# Nanobody mutations against a Nonomuraea acyl carrier protein

The site on this acyl carrier protein from Nonomuraea posed a mixed chemical problem: its largely helical surface carried hydrophobic side chains close to acidic and basic ones. A binder had to cover nonpolar surface while accommodating charged groups that are costly to take out of water. All structures and binding effects described here were predicted by computation, and none was measured in a laboratory.

Target sequence: MDELTTAVRAAWEQSLNVSVGDDADFFRLGGDSMKAITICAKVEESCQVRPRLRVLFDNPRFDAYVNAVSEIVREKRP

Starting nanobody (VHH): EVQLVESGGGVVQPGGSLRLSCAASGSTSNVEVMAWYRQAPGKQRELVALIDIRGSTFSADSVKGRFTISRVNAKDTVYLQMNSLRPEDTALYYCYMLRRGRDSYEEYWGQGTLVTVSS

The predicted pose of the binder on its target:
């Protein structure tokens, strides 16, 4: 949990160039499709899953996105 | 609902070119992105190129400088111009659309068009 959250926060902060809190909103922080691609690539590198772009667009709040990614990781690993 | 129809796939020699087309029909409002993905045998589907509603584009590093995505303003039609093709570009190429629906985002996929690069 903490490792996943740390990795995802780093992906957001590096892609958006701002500090990211738990209740941060991807779009309010200036997120767009290009930054979403970058975040997905960084999450894949860190977590060995590639969330589809829809996952971020439907879960733009940081904590919601972390939860969505966590479910994907759990489903991929028995 | 949206339907995506790809065309333009085929067999080409290394160094050759192909142009893929994807025509969208149906409810094509609120499109966020259109993109091309590909899936080679035994590999996961990967993003190749993307164009967003503002016209900004992305290309994967493996195809940068060789493939160009473009969109026709009057219709939700996208093209993928593929130049300097290599055997590793052999794959089933899928058109993709992400749009904003009533409650959530909606994904649409085409059926795929096969590109084979071999001598």
């Amino acid at each position: 949990m903490d490792e996943l959250t740390t990795a995802v926060r780093a992906a957001w902060e590096q892609s958006l160039n701002v500090s990211v809190g738990d209740d941060a909103d991807f779009f309010r922080l200036g997120g767009d499709s290009m930054k979403a691609i970058t975040i997905c690539a960084k999450v894949e590198e860190s977590c060995q899953v590639r969330p589809r772009l829809r996952v971020l667009f439907d879960n733009p709040r940081f904590d919601a996105y972390v939860n969505a990614v966590s479910e994907i990781v759990r489903e991929k690993r028995p | 609902e949206v339907q995506l129809v790809e065309s333009g796939g085929g067999v080409v020699q290394p160094g050759g070119s192909l142009r893929l087309s994807c025509a969208a029909s149906g409810s094509t409002s609120n499109v966020e992105v259109m993109a091309w993905y590909r899936q080679a045998p035994g590999k996961q589907r990967e993003l190749v190129a993307l164009i967003d509603i503002r016209g900004s584009t992305f290309s994967a590093d493996s195809v940068k400088g060789r493939f160009t995505i473009s969109r026709v303003n009057a219709k939700d039609t996208v093209y993928l111009q593929m130049n300097s093709l290599r055997p590793e570009d052999t794959a089933l190429y899928y058109c993709y659309m992400l749009r904003r629906g009533r409650d959530s985002y909606e994904e649409y996929w085409g059926q795929g068009t096969l590109v084979t690069v071999s001598s």

Residues were numbered sequentially along each chain, without an antibody numbering scheme. Each variant carried one mutation in the incumbent, the best nanobody up to that point, and was compared with it.

## p.Tyr105Met

The p.Tyr105Met variant was predicted to be about as good a binder as the starting nanobody, which remained the incumbent. In CDR3, Tyr105 lay against target Phe57 and Asp58, with a backbone hydrogen bond to the latter. The flexible methionine kept these contacts and reached target Arg54, while binder Leu98 picked up target Leu53, but the additions brought no clear benefit.

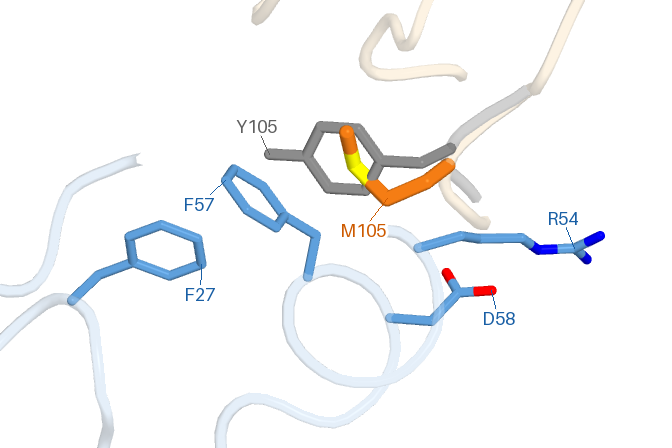
Binder mutation p.Tyr105Met, with the old side chain in gray, the new one in orange, and target Phe27, Arg54, Phe57 and Asp58 in blue. Dashes in these pictures mark polar contacts in a single prediction; the text follows the consensus of the predictions, so the two can differ.

## p.Glu32Trp

As a variant of the incumbent, p.Glu32Trp was a far weaker binder in the predictions. Glu32 in CDR1 had rested against target Phe57, and with tryptophan the nanobody could not be placed reliably. The bulky indole may have been too large for the space beside that ring.

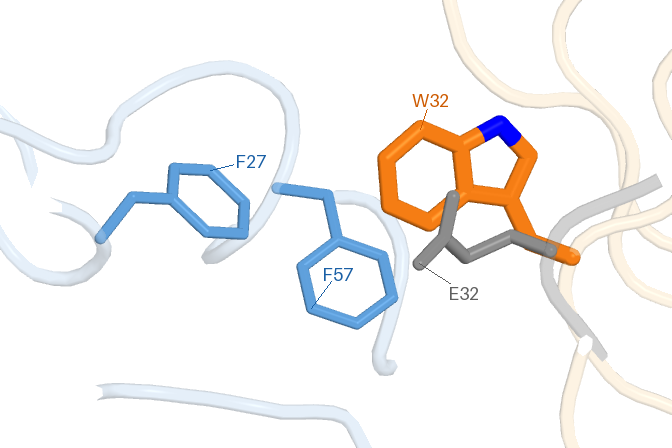
Mutation p.Glu32Trp beside target Phe27 and Phe57.

## p.Phe58Tyr

The p.Phe58Tyr variant was computed to bind about as well as the incumbent and was not retained. Either ring at this CDR2 position covered target Met34 and Ile37, suggesting that the ring did the work and the added hydroxyl mattered little.

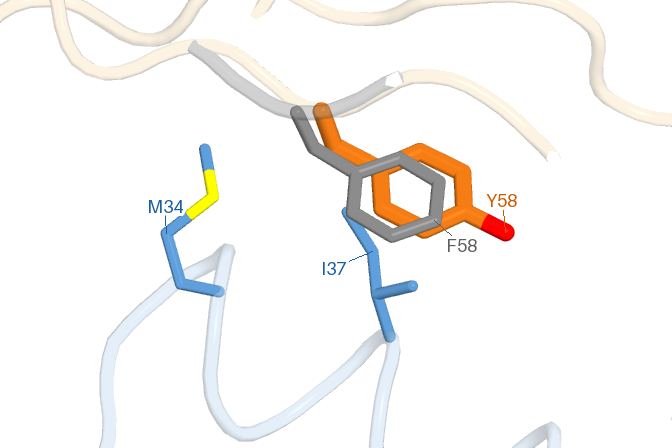
Mutation p.Phe58Tyr with target Met34 and Ile37.

## p.Glu107Val

The p.Glu107Val variant was predicted to be a much worse binder than the incumbent. Glu107 in CDR3 had formed a salt bridge with target Arg52 and lain against target Arg54. Valine gave no dependable complex, plausibly because it offered these arginines no countercharge.

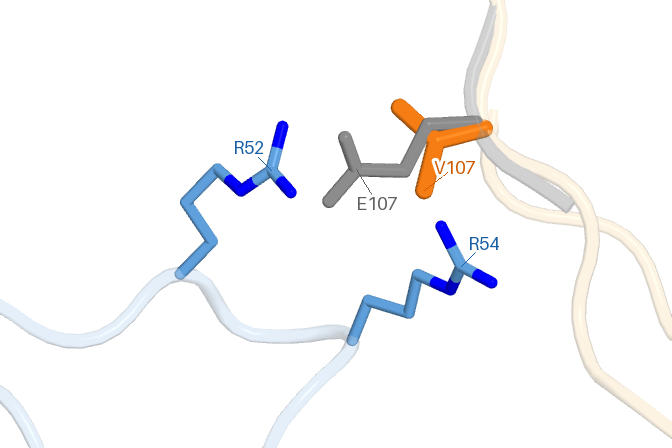
The p.Glu107Val variant overlaid on the earlier pose, with target Arg52 and Arg54.

## p.Leu50Gly

As modelled, p.Leu50Gly was a roughly equally effective binder, and the incumbent stayed. Leu50 in CDR2 had contacted target Ile37, whereas glycine only grazed target Met34, and the nanobody shifted. Binder Glu32 left target Phe57 to hydrogen-bond with target Ser33, and binder Val33 settled against target Ser33 and Met34. Meanwhile, binder Asp52 lost its hydrogen bond to target Ser33, and binder Phe58 parted from target Ile37. The gains apparently offset the losses.

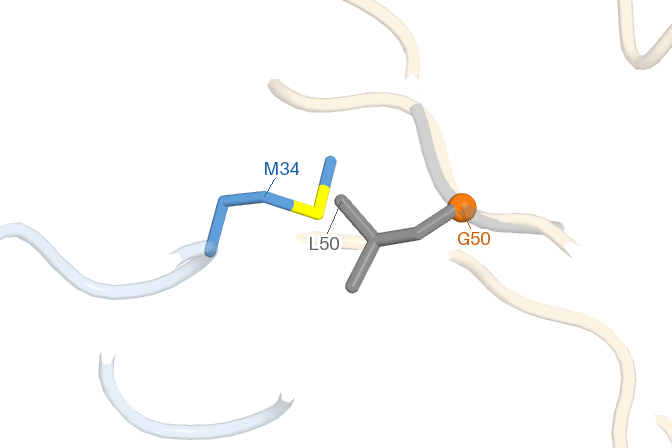
Mutation p.Leu50Gly near target Met34, with the old binder overlaid on the new pose.

## p.Glu107Gln

The p.Glu107Gln variant was expected to bind far worse. Glutamine preserved the approximate shape of the CDR3 glutamate but not the charge that had paired with target Arg52, and no trustworthy pose emerged. So conservative a replacement pointed to charge as the important property.

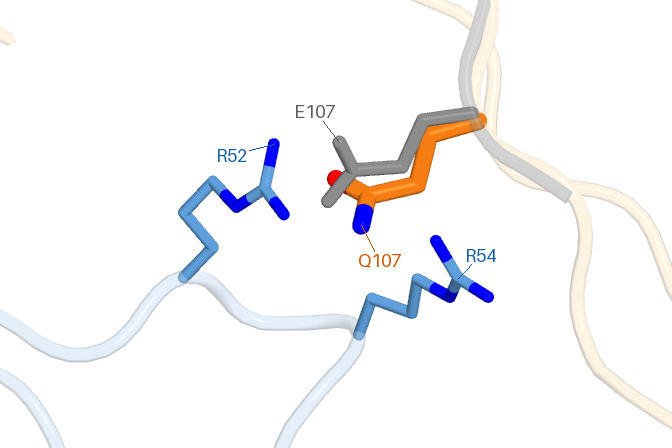
The p.Glu107Gln variant superposed on the earlier pose, beside target Arg52 and Arg54.

## p.Asp52Val

The p.Asp52Val variant was computed to be a far worse binder than the incumbent. Asp52 in CDR2 had hydrogen-bonded to target Ser33 and touched target Met34. With valine the binding arrangement became uncertain, perhaps because a branched, nonpolar side chain could not accept that hydrogen bond or support the same loop shape.

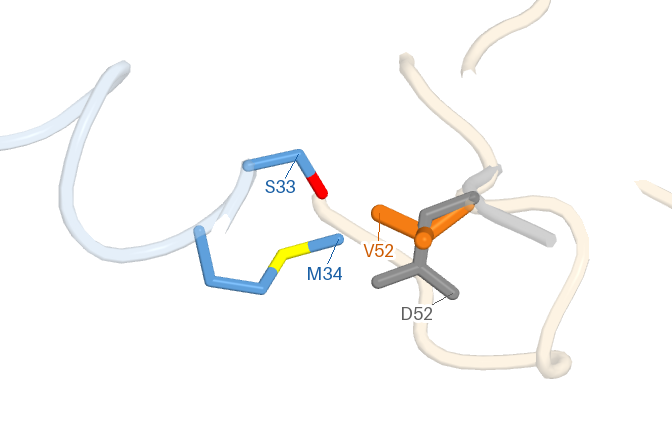
The p.Asp52Val variant placed on the earlier pose, with target Ser33 and Met34.

## p.Leu50Gln

Relative to the incumbent, p.Leu50Gln was a much weaker predicted binder. The contact between CDR2 Leu50 and target Ile37 gave way to a model with no settled orientation. Since glycine had been tolerated here, the likelier problem was a polar amide in hydrophobic surroundings, more than the loss of leucine itself.

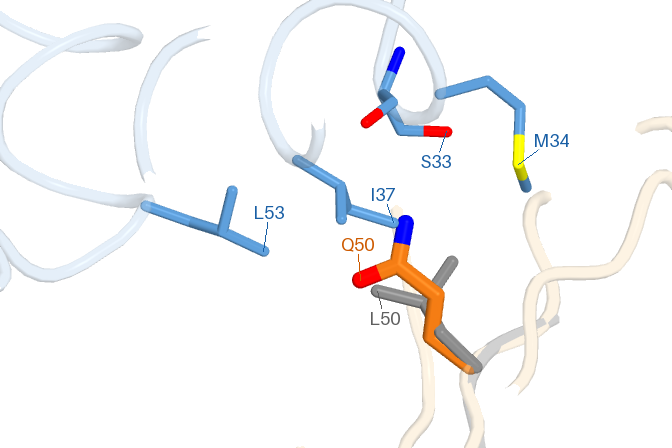
The p.Leu50Gln variant overlaid on the earlier pose, among target Ser33, Met34, Ile37 and Leu53.

## p.Leu98Phe

The p.Leu98Phe variant bound far worse in the predictions. Leu98 in CDR3 had nestled against target Arg54 and Phe57, and phenylalanine yielded no reliable complex. Both residues were hydrophobic, so the larger, flat ring was probably a poor steric fit.

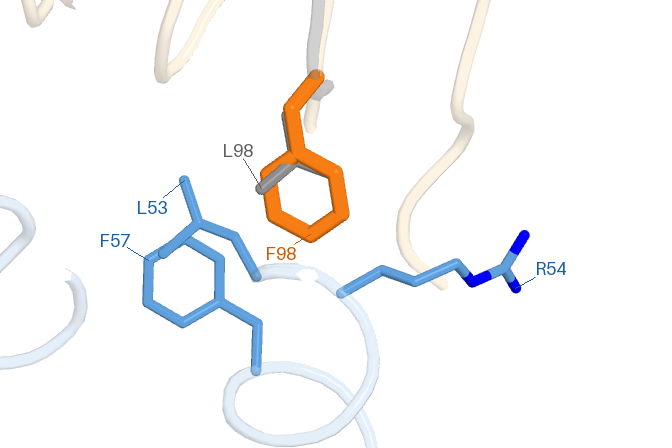
Mutation p.Leu98Phe with target Leu53, Arg54 and Phe57.

## p.Glu32Ile

The p.Glu32Ile variant was modelled as a worse binder than the incumbent. Isoleucine in CDR1 still met target Phe57, but binder Phe58 lost contact with target Met34, and binder Tyr105 lost its backbone hydrogen bond to target Asp58. Together with the tryptophan result, this suggested that bulkier or branched hydrophobic residues here disturbed how the nanobody sat.

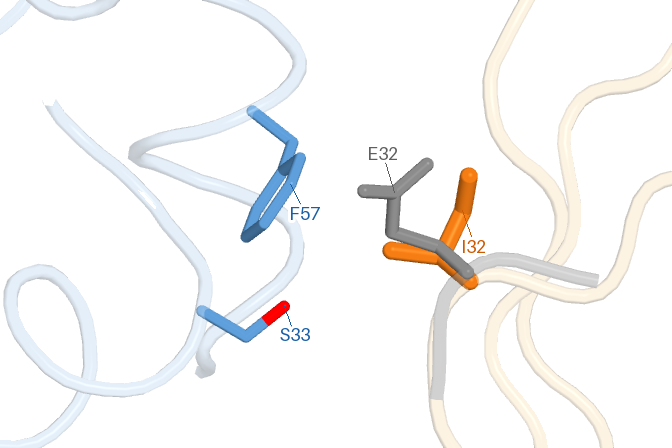
Mutation p.Glu32Ile near target Ser33 and Phe57.

## p.Glu107Asp

As a variant of the incumbent, p.Glu107Asp was a stronger predicted binder and was carried forward. Glutamate had formed a salt bridge only with target Arg52, whereas aspartate paired with both Arg52 and Arg54 and still lay against the latter. The shorter CDR3 side chain seemed to position the charge better, consistent with the losses seen for uncharged valine and glutamine.

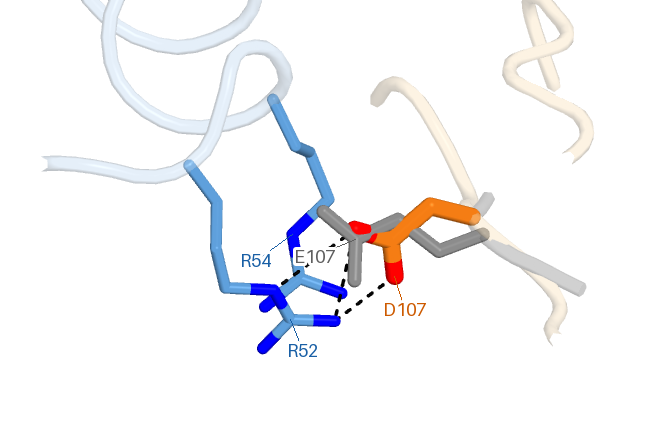
Mutation p.Glu107Asp with target Arg52 and Arg54.

## p.Tyr105Met with Asp107

The p.Tyr105Met variant was now computed to bind worse than the incumbent. Like tyrosine, methionine contacted target Phe57 and Asp58 and kept the backbone hydrogen bond to Asp58. These unchanged contacts did not explain the decline.

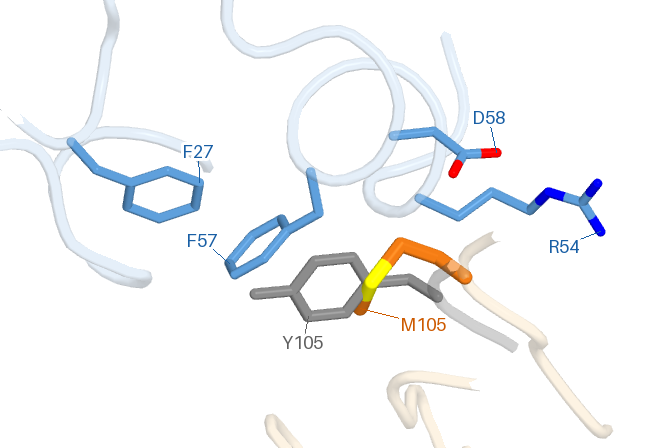
Mutation p.Tyr105Met beside target Phe27, Arg54, Phe57 and Asp58.

## p.Tyr105Leu

The p.Tyr105Leu variant was predicted to be a far worse binder than the incumbent. Where tyrosine had spanned target Phe57 and Asp58, leucine left the complex poorly defined. Its branched side chain may have lacked both the broad face of tyrosine and the flexible reach of methionine.

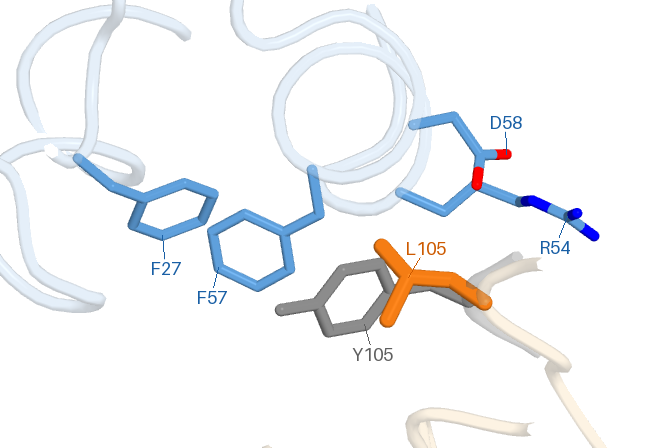
Mutation p.Tyr105Leu with target Phe27, Arg54, Phe57 and Asp58.

## p.Ser56Tyr

As modelled, p.Ser56Tyr was a much weaker binder. The small Ser56 in CDR2 had sat against target Met34, while tyrosine hardly reached that residue despite its size. The ring probably could not fit where serine had been.

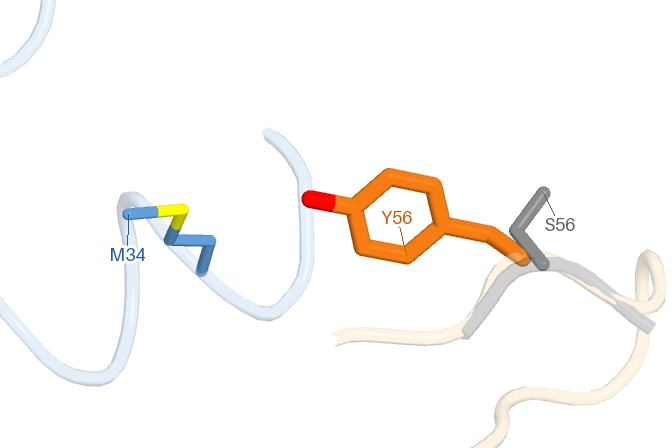
Mutation p.Ser56Tyr near target Met34, with the old binder superposed on the new pose.

## p.Val33Phe

The p.Val33Phe variant was predicted to bind better and became the incumbent, retaining Asp107. Val33 in CDR1 had only brushed target Ser33, but phenylalanine reached target Leu53 and Phe57. Binder Asp52 lost its hydrogen bond to target Ser33, and binder Tyr105 no longer lay against target Asp58. Covering the hydrophobic patch appeared to outweigh those losses.

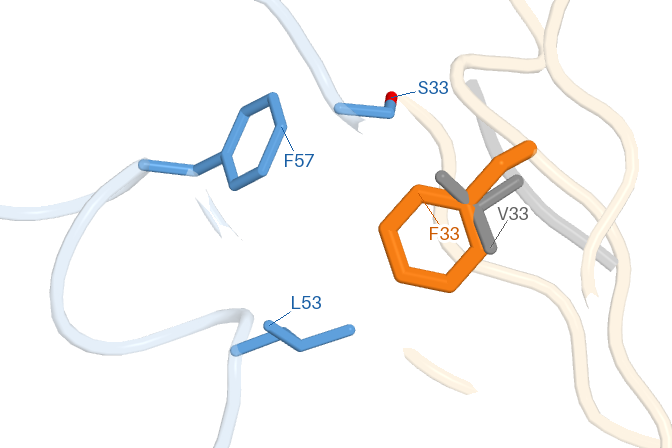
Mutation p.Val33Phe among target Ser33, Leu53 and Phe57.

## p.Ser104Asp

The p.Ser104Asp variant was computed to be a far worse binder than the incumbent. Ser104 in CDR3 had made only glancing contact with target Asp58, and aspartate produced no convincing pose. Repulsion between neighbouring carboxylates was a plausible cause.

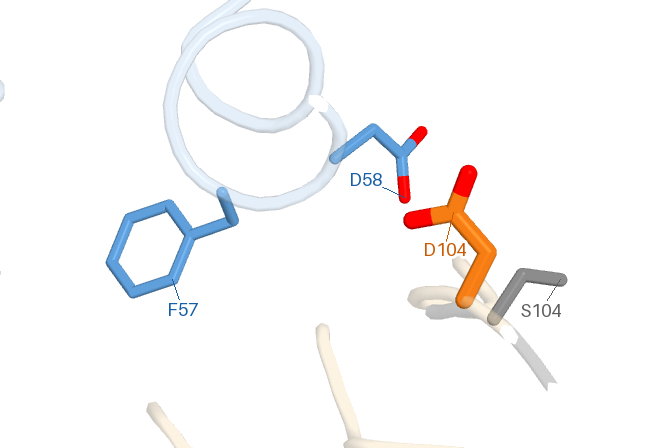
The p.Ser104Asp variant placed on the earlier pose, with target Phe57 and Asp58.

## p.Phe33Ile

Compared with the incumbent, p.Phe33Ile was a weaker predicted binder. Isoleucine in CDR1 kept contact with target Phe57 but exchanged target Leu53 for Ser33. Binder Tyr105 regained target Asp58, while binder Ser56 lost target Met34. Like valine, isoleucine seemed too short to cover the patch that phenylalanine reached.

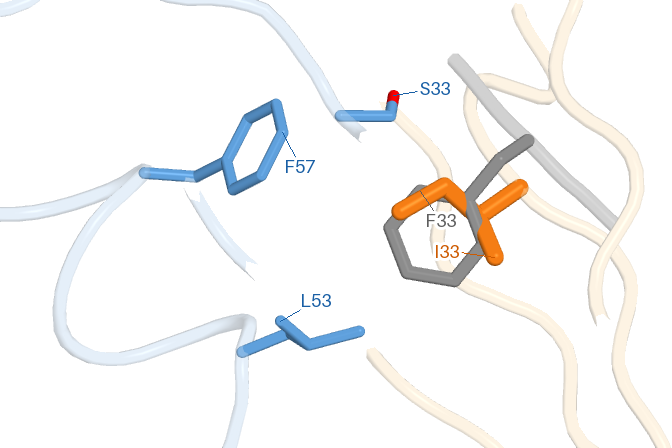
Mutation p.Phe33Ile with target Ser33, Leu53 and Phe57.

## p.Ser104Leu

The p.Ser104Leu variant was expected to bind worse. Serine had skimmed target Asp58, and leucine found no consistent partner on the target. So small a contact change explained little, although the declines with both leucine and aspartate hinted that the CDR3 loop preferred a small, neutral residue here.

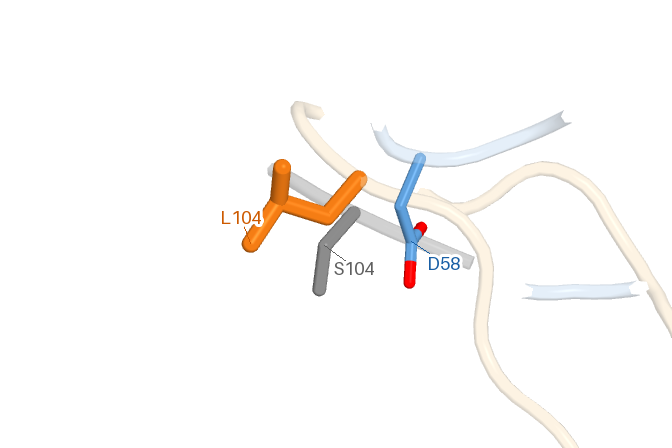
Mutation p.Ser104Leu beside target Asp58.

## p.Tyr105Met with Phe33 and Asp107

On this background, the p.Tyr105Met variant was predicted to be a better binder than the incumbent and was kept. Tyr105 had by then been resting against target Phe57, with a backbone hydrogen bond to target Arg54. Methionine preserved both and restored the packing and backbone hydrogen bond with target Asp58. Binder Phe33 had perhaps altered the fit around target Phe57 enough to favor a flexible side chain, which would explain why a mutation that had been neutral and then harmful now helped.

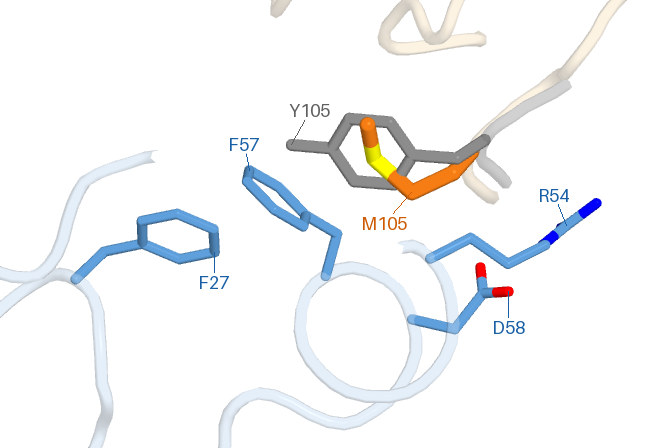
Mutation p.Tyr105Met among target Phe27, Arg54, Phe57 and Asp58.

## p.Val33Phe, p.Tyr105Met and p.Glu107Asp together

The best design overall combined these three mutations. It was predicted to bind far better than the starting nanobody, and its interface was modelled with confidence.

Final sequence: EVQLVESGGGVVQPGGSLRLSCAASGSTSNVEFMAWYRQAPGKQRELVALIDIRGSTFSADSVKGRFTISRVNAKDTVYLQMNSLRPEDTALYYCYMLRRGRDSMEDYWGQGTLVTVSS

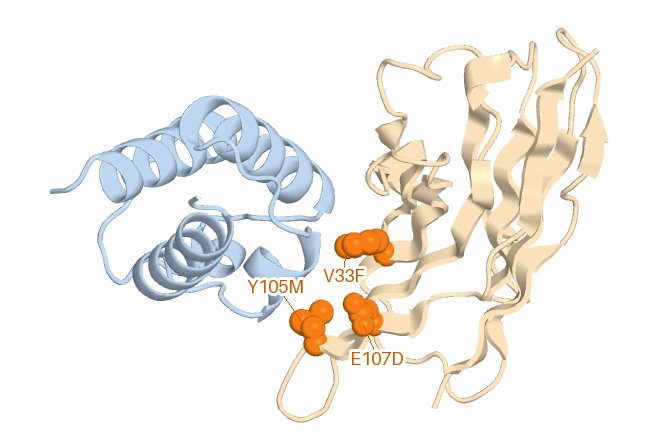
The whole final complex, with the target in pale blue, the binder in pale orange, and the side chains from p.Val33Phe, p.Tyr105Met and p.Glu107Asp as orange spheres.

## What the predictions favored

The predictions favored close packing around target Phe57, supplied by binder Glu32, Phe33, Leu98 and Met105. An aromatic ring at binder position 33 extended that coverage to target Leu53. Methionine at binder position 105, with backbone hydrogen bonds to target Arg54 and Asp58, was preferred only once Phe33 was present. Target Arg52 and Arg54 called for a negative charge at binder position 107, where aspartate outperformed glutamate.

Target Met34 and Ile37 formed another hydrophobic patch, covered by the binder's framework Leu47 and CDR2 Leu50, Ser56 and Phe58. Either phenylalanine or tyrosine served at binder position 58, and glycine was tolerated at 50 with a shifted pose.

On the binder, the predictions disfavored removing the charge at 107, adding large rings at 32, 56 or 98, and replacing Ser104 with aspartate or leucine. They also disfavored glutamine at 50, isoleucine at 32, leucine at 105 and, in the starting background, valine at 52. Added hydrophobic bulk appeared to help only where its shape matched nonpolar target surface within reach.